User: How does a nanobody grip a mostly helical surface where charged side chains, which favor water, lie among aromatic rings, which favor burial? The target is the transcription antitermination protein NusB from Bacillota.

Target sequence: MSRRIARDSAYKLIFEYLFRKERDGFTLDIVCADSNITQADKNYIQTVYDGVIDHFDELVELISSCTTGFNPERIFRPDLAALLLAAYEMKYMDDIPMPVSVSEVLELVKSYSTEKSAAFVNGVLAGVYKKLEA

Starting nanobody: EVQLVESGGGLVQPGGSLRLSCAASGRTSSIFLMGWFRQAPGQEREFVALIFWRSGGSDYSDSAKGRFTISRDNAKNTVYLQMNSLKPEDTGVYFCAASELSLFGYKYWGQGTQVTVSS

Backbone model:
């Protein structure tokens, strides 16, 4: 399984979390039990999923600071999930170059959201990049 | 592999309602997320609504929010799209799509069902 597929899995788990507001152990267990997924990819999925949840308020605050008129309760959830994943990678995963996080997350947005969403997410992540670079 | 078959499309006047169905068959236990998309002639396919297979969590595009409701019947492996207050702008072919947790994007697509909103 490529890192792109593992990122897609983490994205979908984060996206579902936005509705449940509680950790879903059953779905994560299925991914972690899949013998066709490398251990590195299982570790990535678990690290990102748990990391986004553990740092949720901090990541939302970071994202909010990079937009005008942002309301996390009104934002399209597929876009928020993408922003959370990218912000977590950019802030906490030193082994992933920030431009890679941005470009890969834009591919997720194209698959799960709208074309208008891709422009929005790109603009926000440019702001996040700038804040984290400084 | 998963097969998806849409039904329920038709011709309806503005302000009317339709209920689309998407029946899933095959290896349905692998489905994590299902969605509805639509495509008008000469336009790109656009997102309408999605639902998580197990949790039932759902979300909508701006154009669908408040008018459309996505739902799931676990016993029938079927996803529905209830479309109310239909407008001519809603005209198009509606596609059902499904994704597995360990696959990129929406892997499985139905053949589509035509919805036409005109007086």
């Amino acid at each position: 399984m490529s890192r792109r597929i593992a990122r897609d899995s983490a994205y979908k788990l984060i996206f579902e979390y936005l509705f449940r507001k509680e950790r879903d152990g059953f779905t994560l267990d299925i991914v972690c039990a899949d013998s066709n997924i490398t251990q590195a990819d299982k570790n990535y999925i678990q690290t990102v999923y748990d990391g986004v949840i553990d740092h949720f308020d901090e990541l939302v605050e970071l994202i909010s600071s990079c937009t005008t008129g942002f309301n996390p309760e009104r934002i399209f959830r597929p876009d928020l999930a993408a922003l959370l994943l990218a912000a977590y990678e950019m802030k906490y995963m030193d082994d992933i170059p920030m431009p890679v996080s941005v470009s890969e997350v834009l591919e997720l947005v194209k698959s799960y959201s709208t074309e208008k969403s891709a422009a929005f997410v790109n603009g926000v992540l440019a702001g996040v990049y700038k804040k984290l670079e400084a | 592999e998963v097969q998806l078959v849409e039904s329920g499309g038709g011709l309806v006047q503005p302000g009317g309602s339709l209920r689309l169905s998407c029946a899933a068959s095959g290896r349905t236990s692998s489905i994590f997320l299902m969605g509805w998309f639509r495509q008008a002639p000469g336009q790109e396919r656009e997102f309408v609504a999605l639902i998580f297979w197990r949790s039932g969590g759902s979300d909508y595009s701006d154009s669908a929010k408040g008018r459309f409701t996505i739902s799931r019947d676990n016993a029938k492996n079927t996803v529905y799209l209830q479309m109310n207050s239909l407008k001519p702008e809603d005209t198009g072919v509606y596609f059902c799509a499904a994704s597995e947790l360990s696959l990129f994007g929406y892997k499985y697509w139905g053949q589509g069902t035509q919805v036409t909103v005109s007086s």

Model: It needs to cover the rings while giving buried polar groups partners. Every structure and outcome here is a computational prediction, with no assay behind it. Numbering is sequential along each chain, rather than by an antibody scheme. Each design alters the baseline, the best binder so far.

User: What about F to W at position 52 with G to L at position 57, in CDR2?

Model: The predicted effect is strongly negative. Binder F52 lies against target F15, E16 and F19, while G57 grazes that same F19. The new design has no reliable placement. Added bulk may crowd this patch, but neither substitution can be blamed alone.

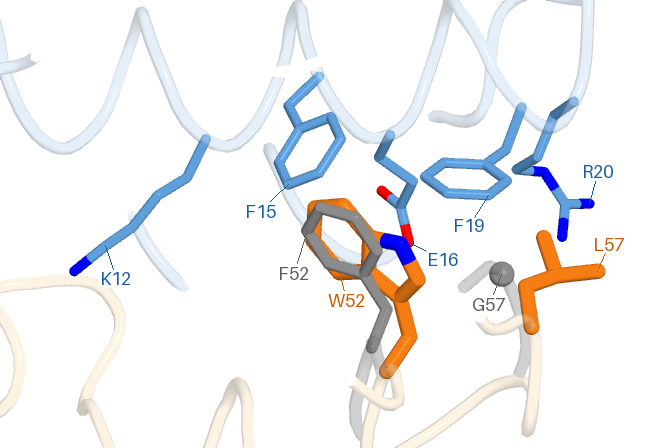
Binder F to W at position 52 and G to L at position 57 near target F15, E16 and F19, with old side chains gray, new ones orange and target residues blue. Throughout, dashed lines are the polar contacts of just the one model drawn; a bond that most other predictions lack is treated as absent in the text.

User: And L to A at position 101, in CDR3?

Model: This has a negative predicted effect. Alanine keeps the backbone hydrogen bonds to target S9 and K12, but of leucine's packing against target S9, K12, L13 and V31, only V31 remains. A methyl group probably fills too little space.

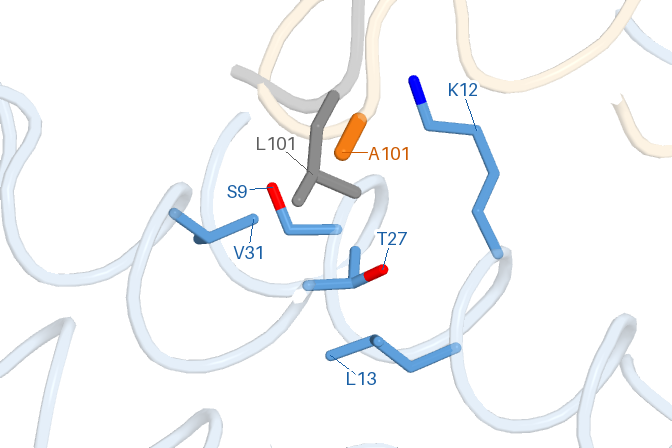
L to A at position 101, near target S9, K12, L13 and V31.

User: S to Q at position 102 with G to N at position 105?

Model: The predicted effect is strongly negative, and no dependable pose emerges. In the baseline's CDR3, S102 only brushes the target, while the G105 backbone hydrogen-bonds to target D8 and Y112. Either larger side chain could disturb the loop.

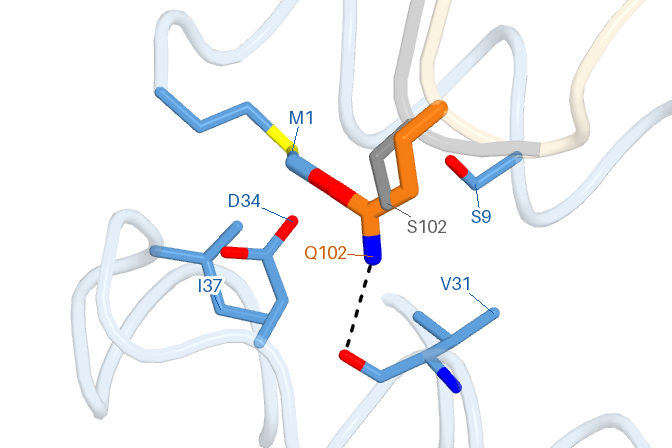
S to Q at position 102, near target S9, D34 and I37.

User: What does D to N at position 59 do?

Model: Its predicted effect is neutral, so the baseline stays. This CDR2 residue loses its salt bridge to target R77 and its hydrogen bond to that residue's backbone. It still touches target F19 and F76 and adds P78, which may compensate.

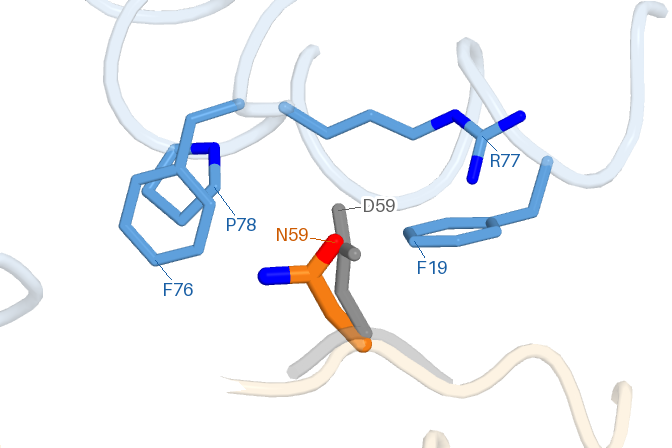
D to N at position 59, near target F76, R77 and P78.

User: And D to P at position 59?

Model: Here the predicted effect is negative. Proline also loses both bonds to target R77, and trades packing on target F19, F76 and R77 for F15 alone, apparently a poor exchange.

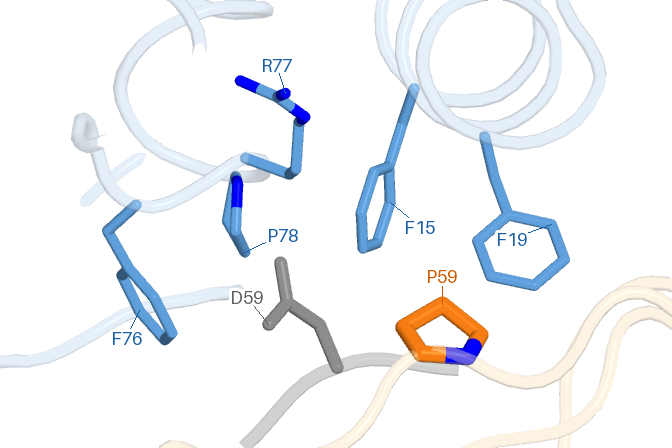
D to P at position 59, near target F15, F76 and R77.

User: How about L to V at position 50, in CDR2?

Model: The predicted effect is positive, and V50 enters the baseline. Like leucine, valine rests against target F15. Meanwhile binder L33 shifts from target Y112 to K12, and binder S55 stops packing against target E16. The smaller side chain may let its neighbors settle more comfortably.

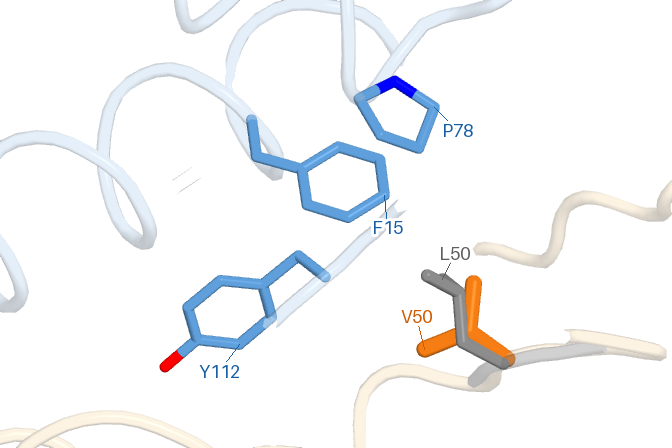
L to V at position 50, near target F15, P78 and Y112.

User: F to Y at position 52?

Model: That gives a negative predicted effect. Tyrosine retains target E16 and F19 but loses F15, and binder L101 loses its hydrogen bond to target K12 and its contact with L13. Accommodating the hydroxyl may displace the binder.

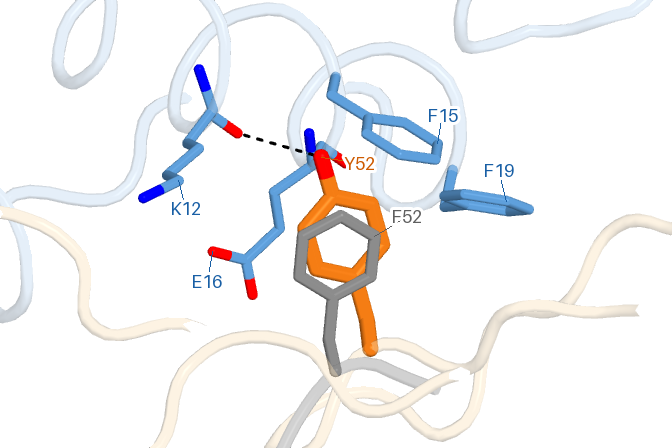
F to Y at position 52, near target F15, E16 and F19.

User: R to P at position 54 with D to F at position 59?

Model: Together their predicted effect is strongly negative. In CDR2, R54 forms a salt bridge with target D24, hydrogen-bonds to T27 and leans on F26; proline merely grazes T27. Binder F59 packs broadly but loses both polar bonds to target R77. The extra nonpolar contact seemingly cannot repay the combined losses.

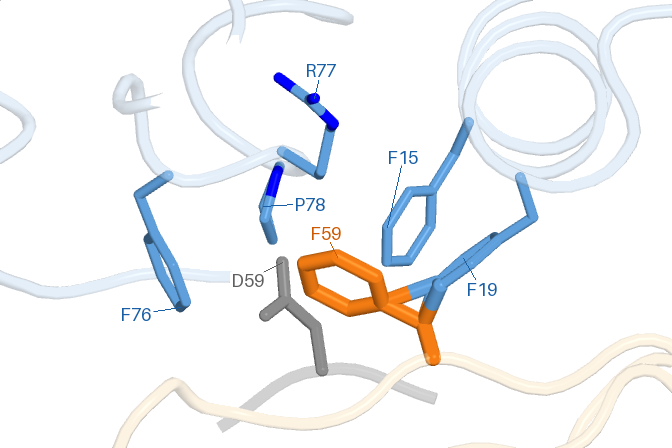
D to F at position 59, near target F15, F19, F76 and R77.

User: E to Q at position 100 with Y to V at position 106?

Model: The predicted effect is again strongly negative. Both CDR3 positions keep their partners, target K12 and Y112 respectively, but K12 loses packing from binder L33 and a hydrogen bond from binder L101. Valine may also cover the target ring less well, though the pair obscures each contribution.

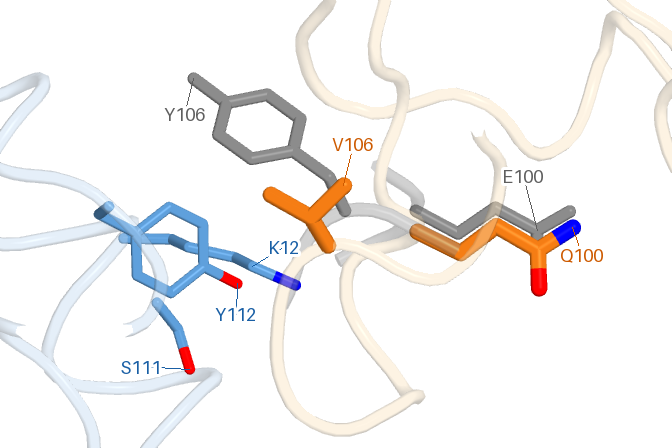
E to Q at position 100 and Y to V at position 106, near target K12 and Y112.

User: What happens with L to G at position 101?

Model: It is negative in predicted effect. All of leucine's packing disappears, along with the backbone bond to target K12, leaving the bond to S9. As with alanine, the loop seems to miss a space-filling side chain.

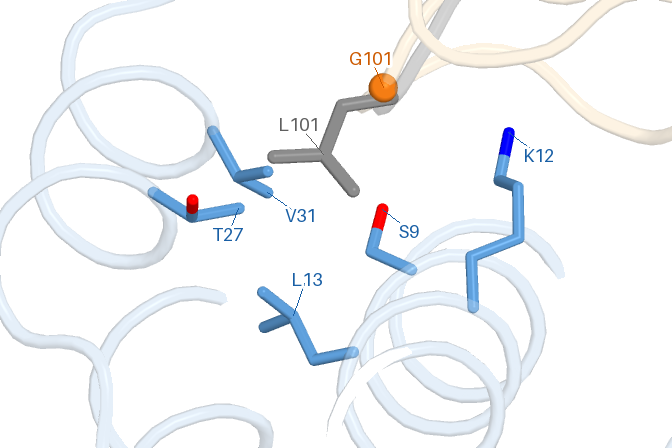
L to G at position 101, near target S9, K12, L13 and V31.

User: Y to S at position 106?

Model: A large negative effect is predicted. Binder Y106 rests against target Y112, and with serine the binder cannot be placed reliably. This suggests that the aromatic contact is an anchor.

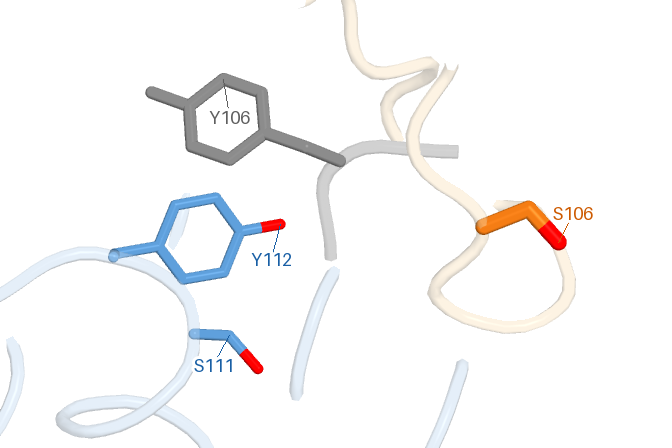
Y to S at position 106, overlaid on the baseline pose near target S111 and Y112.

User: D to G at position 59?

Model: The predicted effect is strongly negative, with no trustworthy pose. Glycine has no side chain to replace aspartate's contacts with target F19 and R77. Since asparagine is tolerated, lost packing or added flexibility is a likelier cause than lost charge.

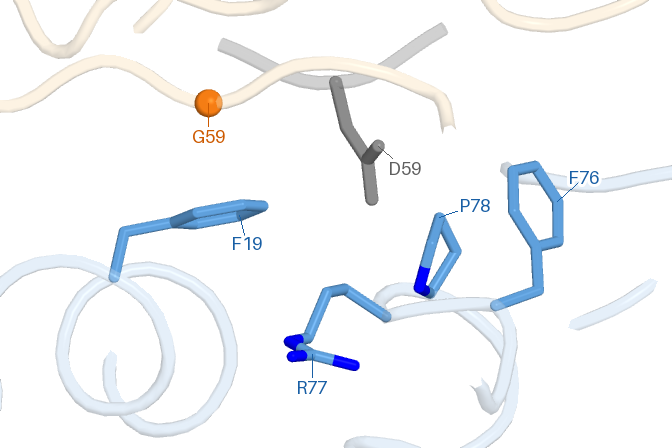
D to G at position 59, near target F19, F76 and R77.

User: L to P at position 101 with L to G at position 103?

Model: The predicted effect is strongly positive, and both join the baseline. Proline keeps the backbone bond to target S9 and moves its packing to T27 and I30. Glycine only skims the surface, and both positions lose their bonds to target K12. Proline's rigidity and glycine's freedom may together suit the CDR3 turn, but neither earns separate credit.

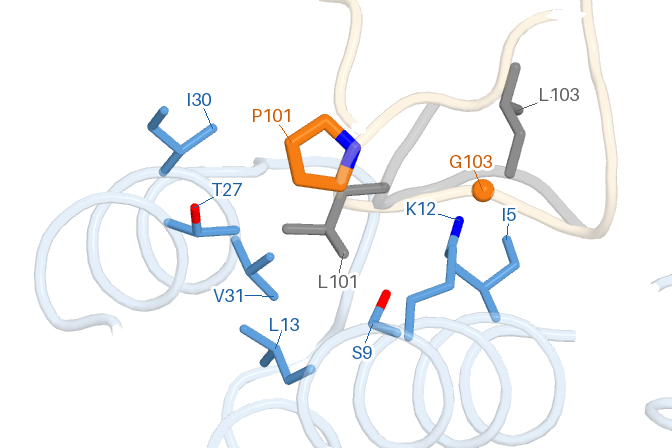
L to P at position 101 and L to G at position 103, near target S9, K12, T27 and I30.

User: G to S at position 57?

Model: This design shows a negative predicted effect. Serine presses on target F19, which glycine hardly reaches, but binder D59 loses target P78 and its bond to the R77 backbone, and binder P101 loses target T27. Even a small side chain may nudge CDR2 out of position.

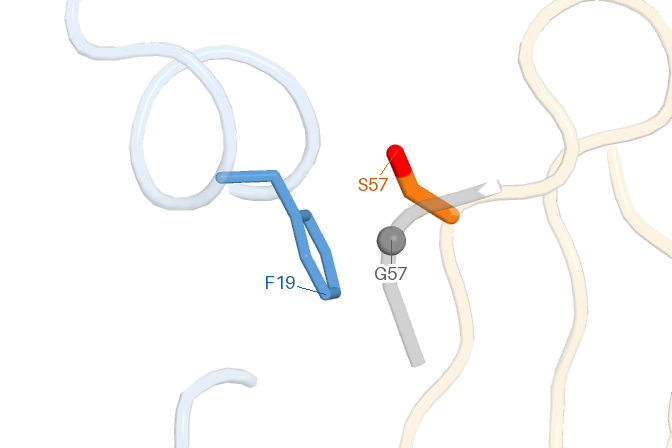
G to S at position 57, beside target F19.

User: And G to W at position 103?

Model: Its predicted effect is strongly negative. Where glycine makes only glancing contact, tryptophan gains a backbone bond to target K12, and binder F104 gains packing on target E107 and L108. These contacts do not explain the result.

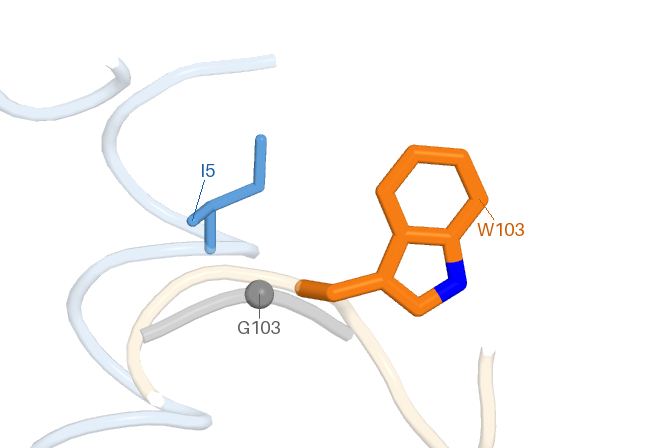
G to W at position 103, beside target I5.

User: S to M at position 58 with G to E at position 105?

Model: The pair has a large negative predicted effect. CDR2 position 58 scarcely meets target F19 and R77 either way. Binder E105 keeps the backbone bonds to target D8 and Y112 and adds a hydrogen bond to S111. Repulsion from target D8 is one possibility, but methionine could also contribute.

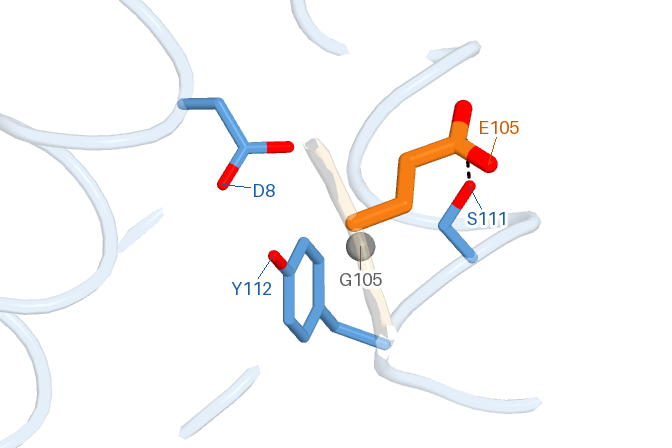
G to E at position 105, near target D8, S111 and Y112.

User: V to I at position 50?

Model: The predicted effect is negative. Both residues touch target F15, so the contacts say little. With leucine and isoleucine each trailing valine, the space probably suits a smaller side chain.

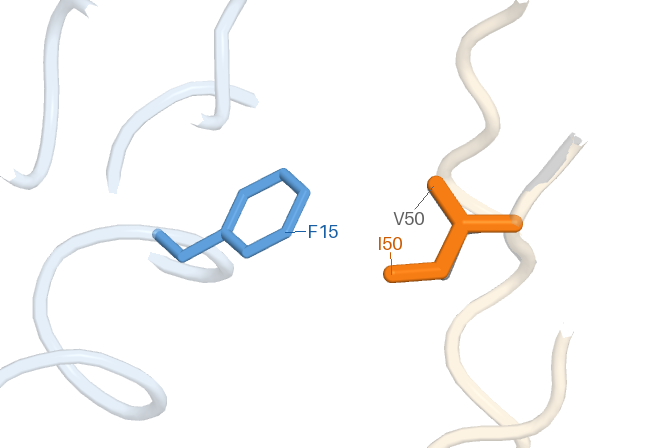
V to I at position 50, beside target F15.

User: F to L at position 52?

Model: A positive effect is predicted, and L52 is carried forward. Leucine keeps contact with target F15, E16 and F19. Binder R54 gains a salt bridge to target E16, and binder P101 a backbone bond to target K12, although binder V50, R54 and S99 each lose a contact. A smaller hydrophobic group may allow a closer fit.

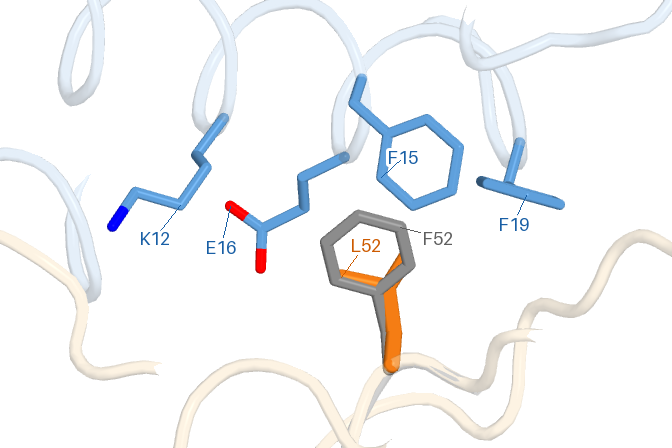
F to L at position 52, near target F15, E16 and F19.

User: Which design is best overall?

Model: This latest one, combining V50, L52, P101 and G103. Relative to the start, the predicted effect is strongly positive, and the interface is modelled with confidence.

Final sequence: EVQLVESGGGLVQPGGSLRLSCAASGRTSSIFLMGWFRQAPGQEREFVAVILWRSGGSDYSDSAKGRFTISRDNAKNTVYLQMNSLKPEDTGVYFCAASEPSGFGYKYWGQGTQVTVSS

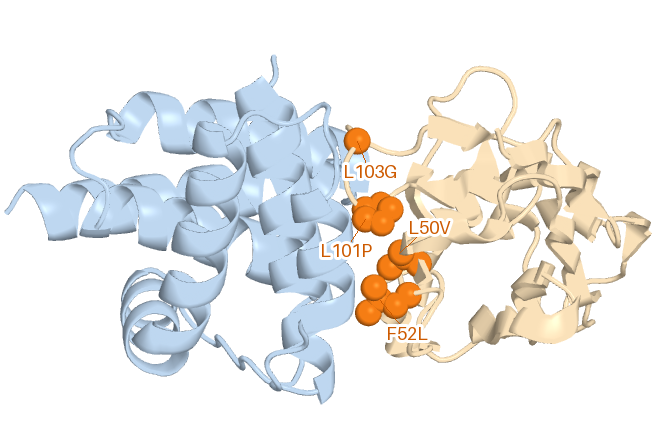
The final complex, with the target pale blue, the binder pale orange and side chains that differ from the start as orange spheres.

User: What does this target want from a binder?

Model: In CDR2, the predictions favor modest hydrophobic side chains near target F15 and F19, namely binder V50 and L52, with glycine at 57. Binder R54 pairs with target E16 and D24, and binder D59 with target R77, though asparagine serves about equally there. Binder F32, L33 and F47 add packing but are never varied.

In CDR3, they favor a backbone that hydrogen-bonds to target D8, S9, K12 and Y112, with binder P101 and G103 together and an aromatic Y106 against target Y112. Keeping binder R54 and G105 looks prudent, although that evidence comes from paired substitutions.

They disfavor extra bulk at binder positions 50, 52, 57 and 103, alanine or glycine at 101, proline or glycine at 59, and serine at 106. Fit appears to matter more than simply adding contacts.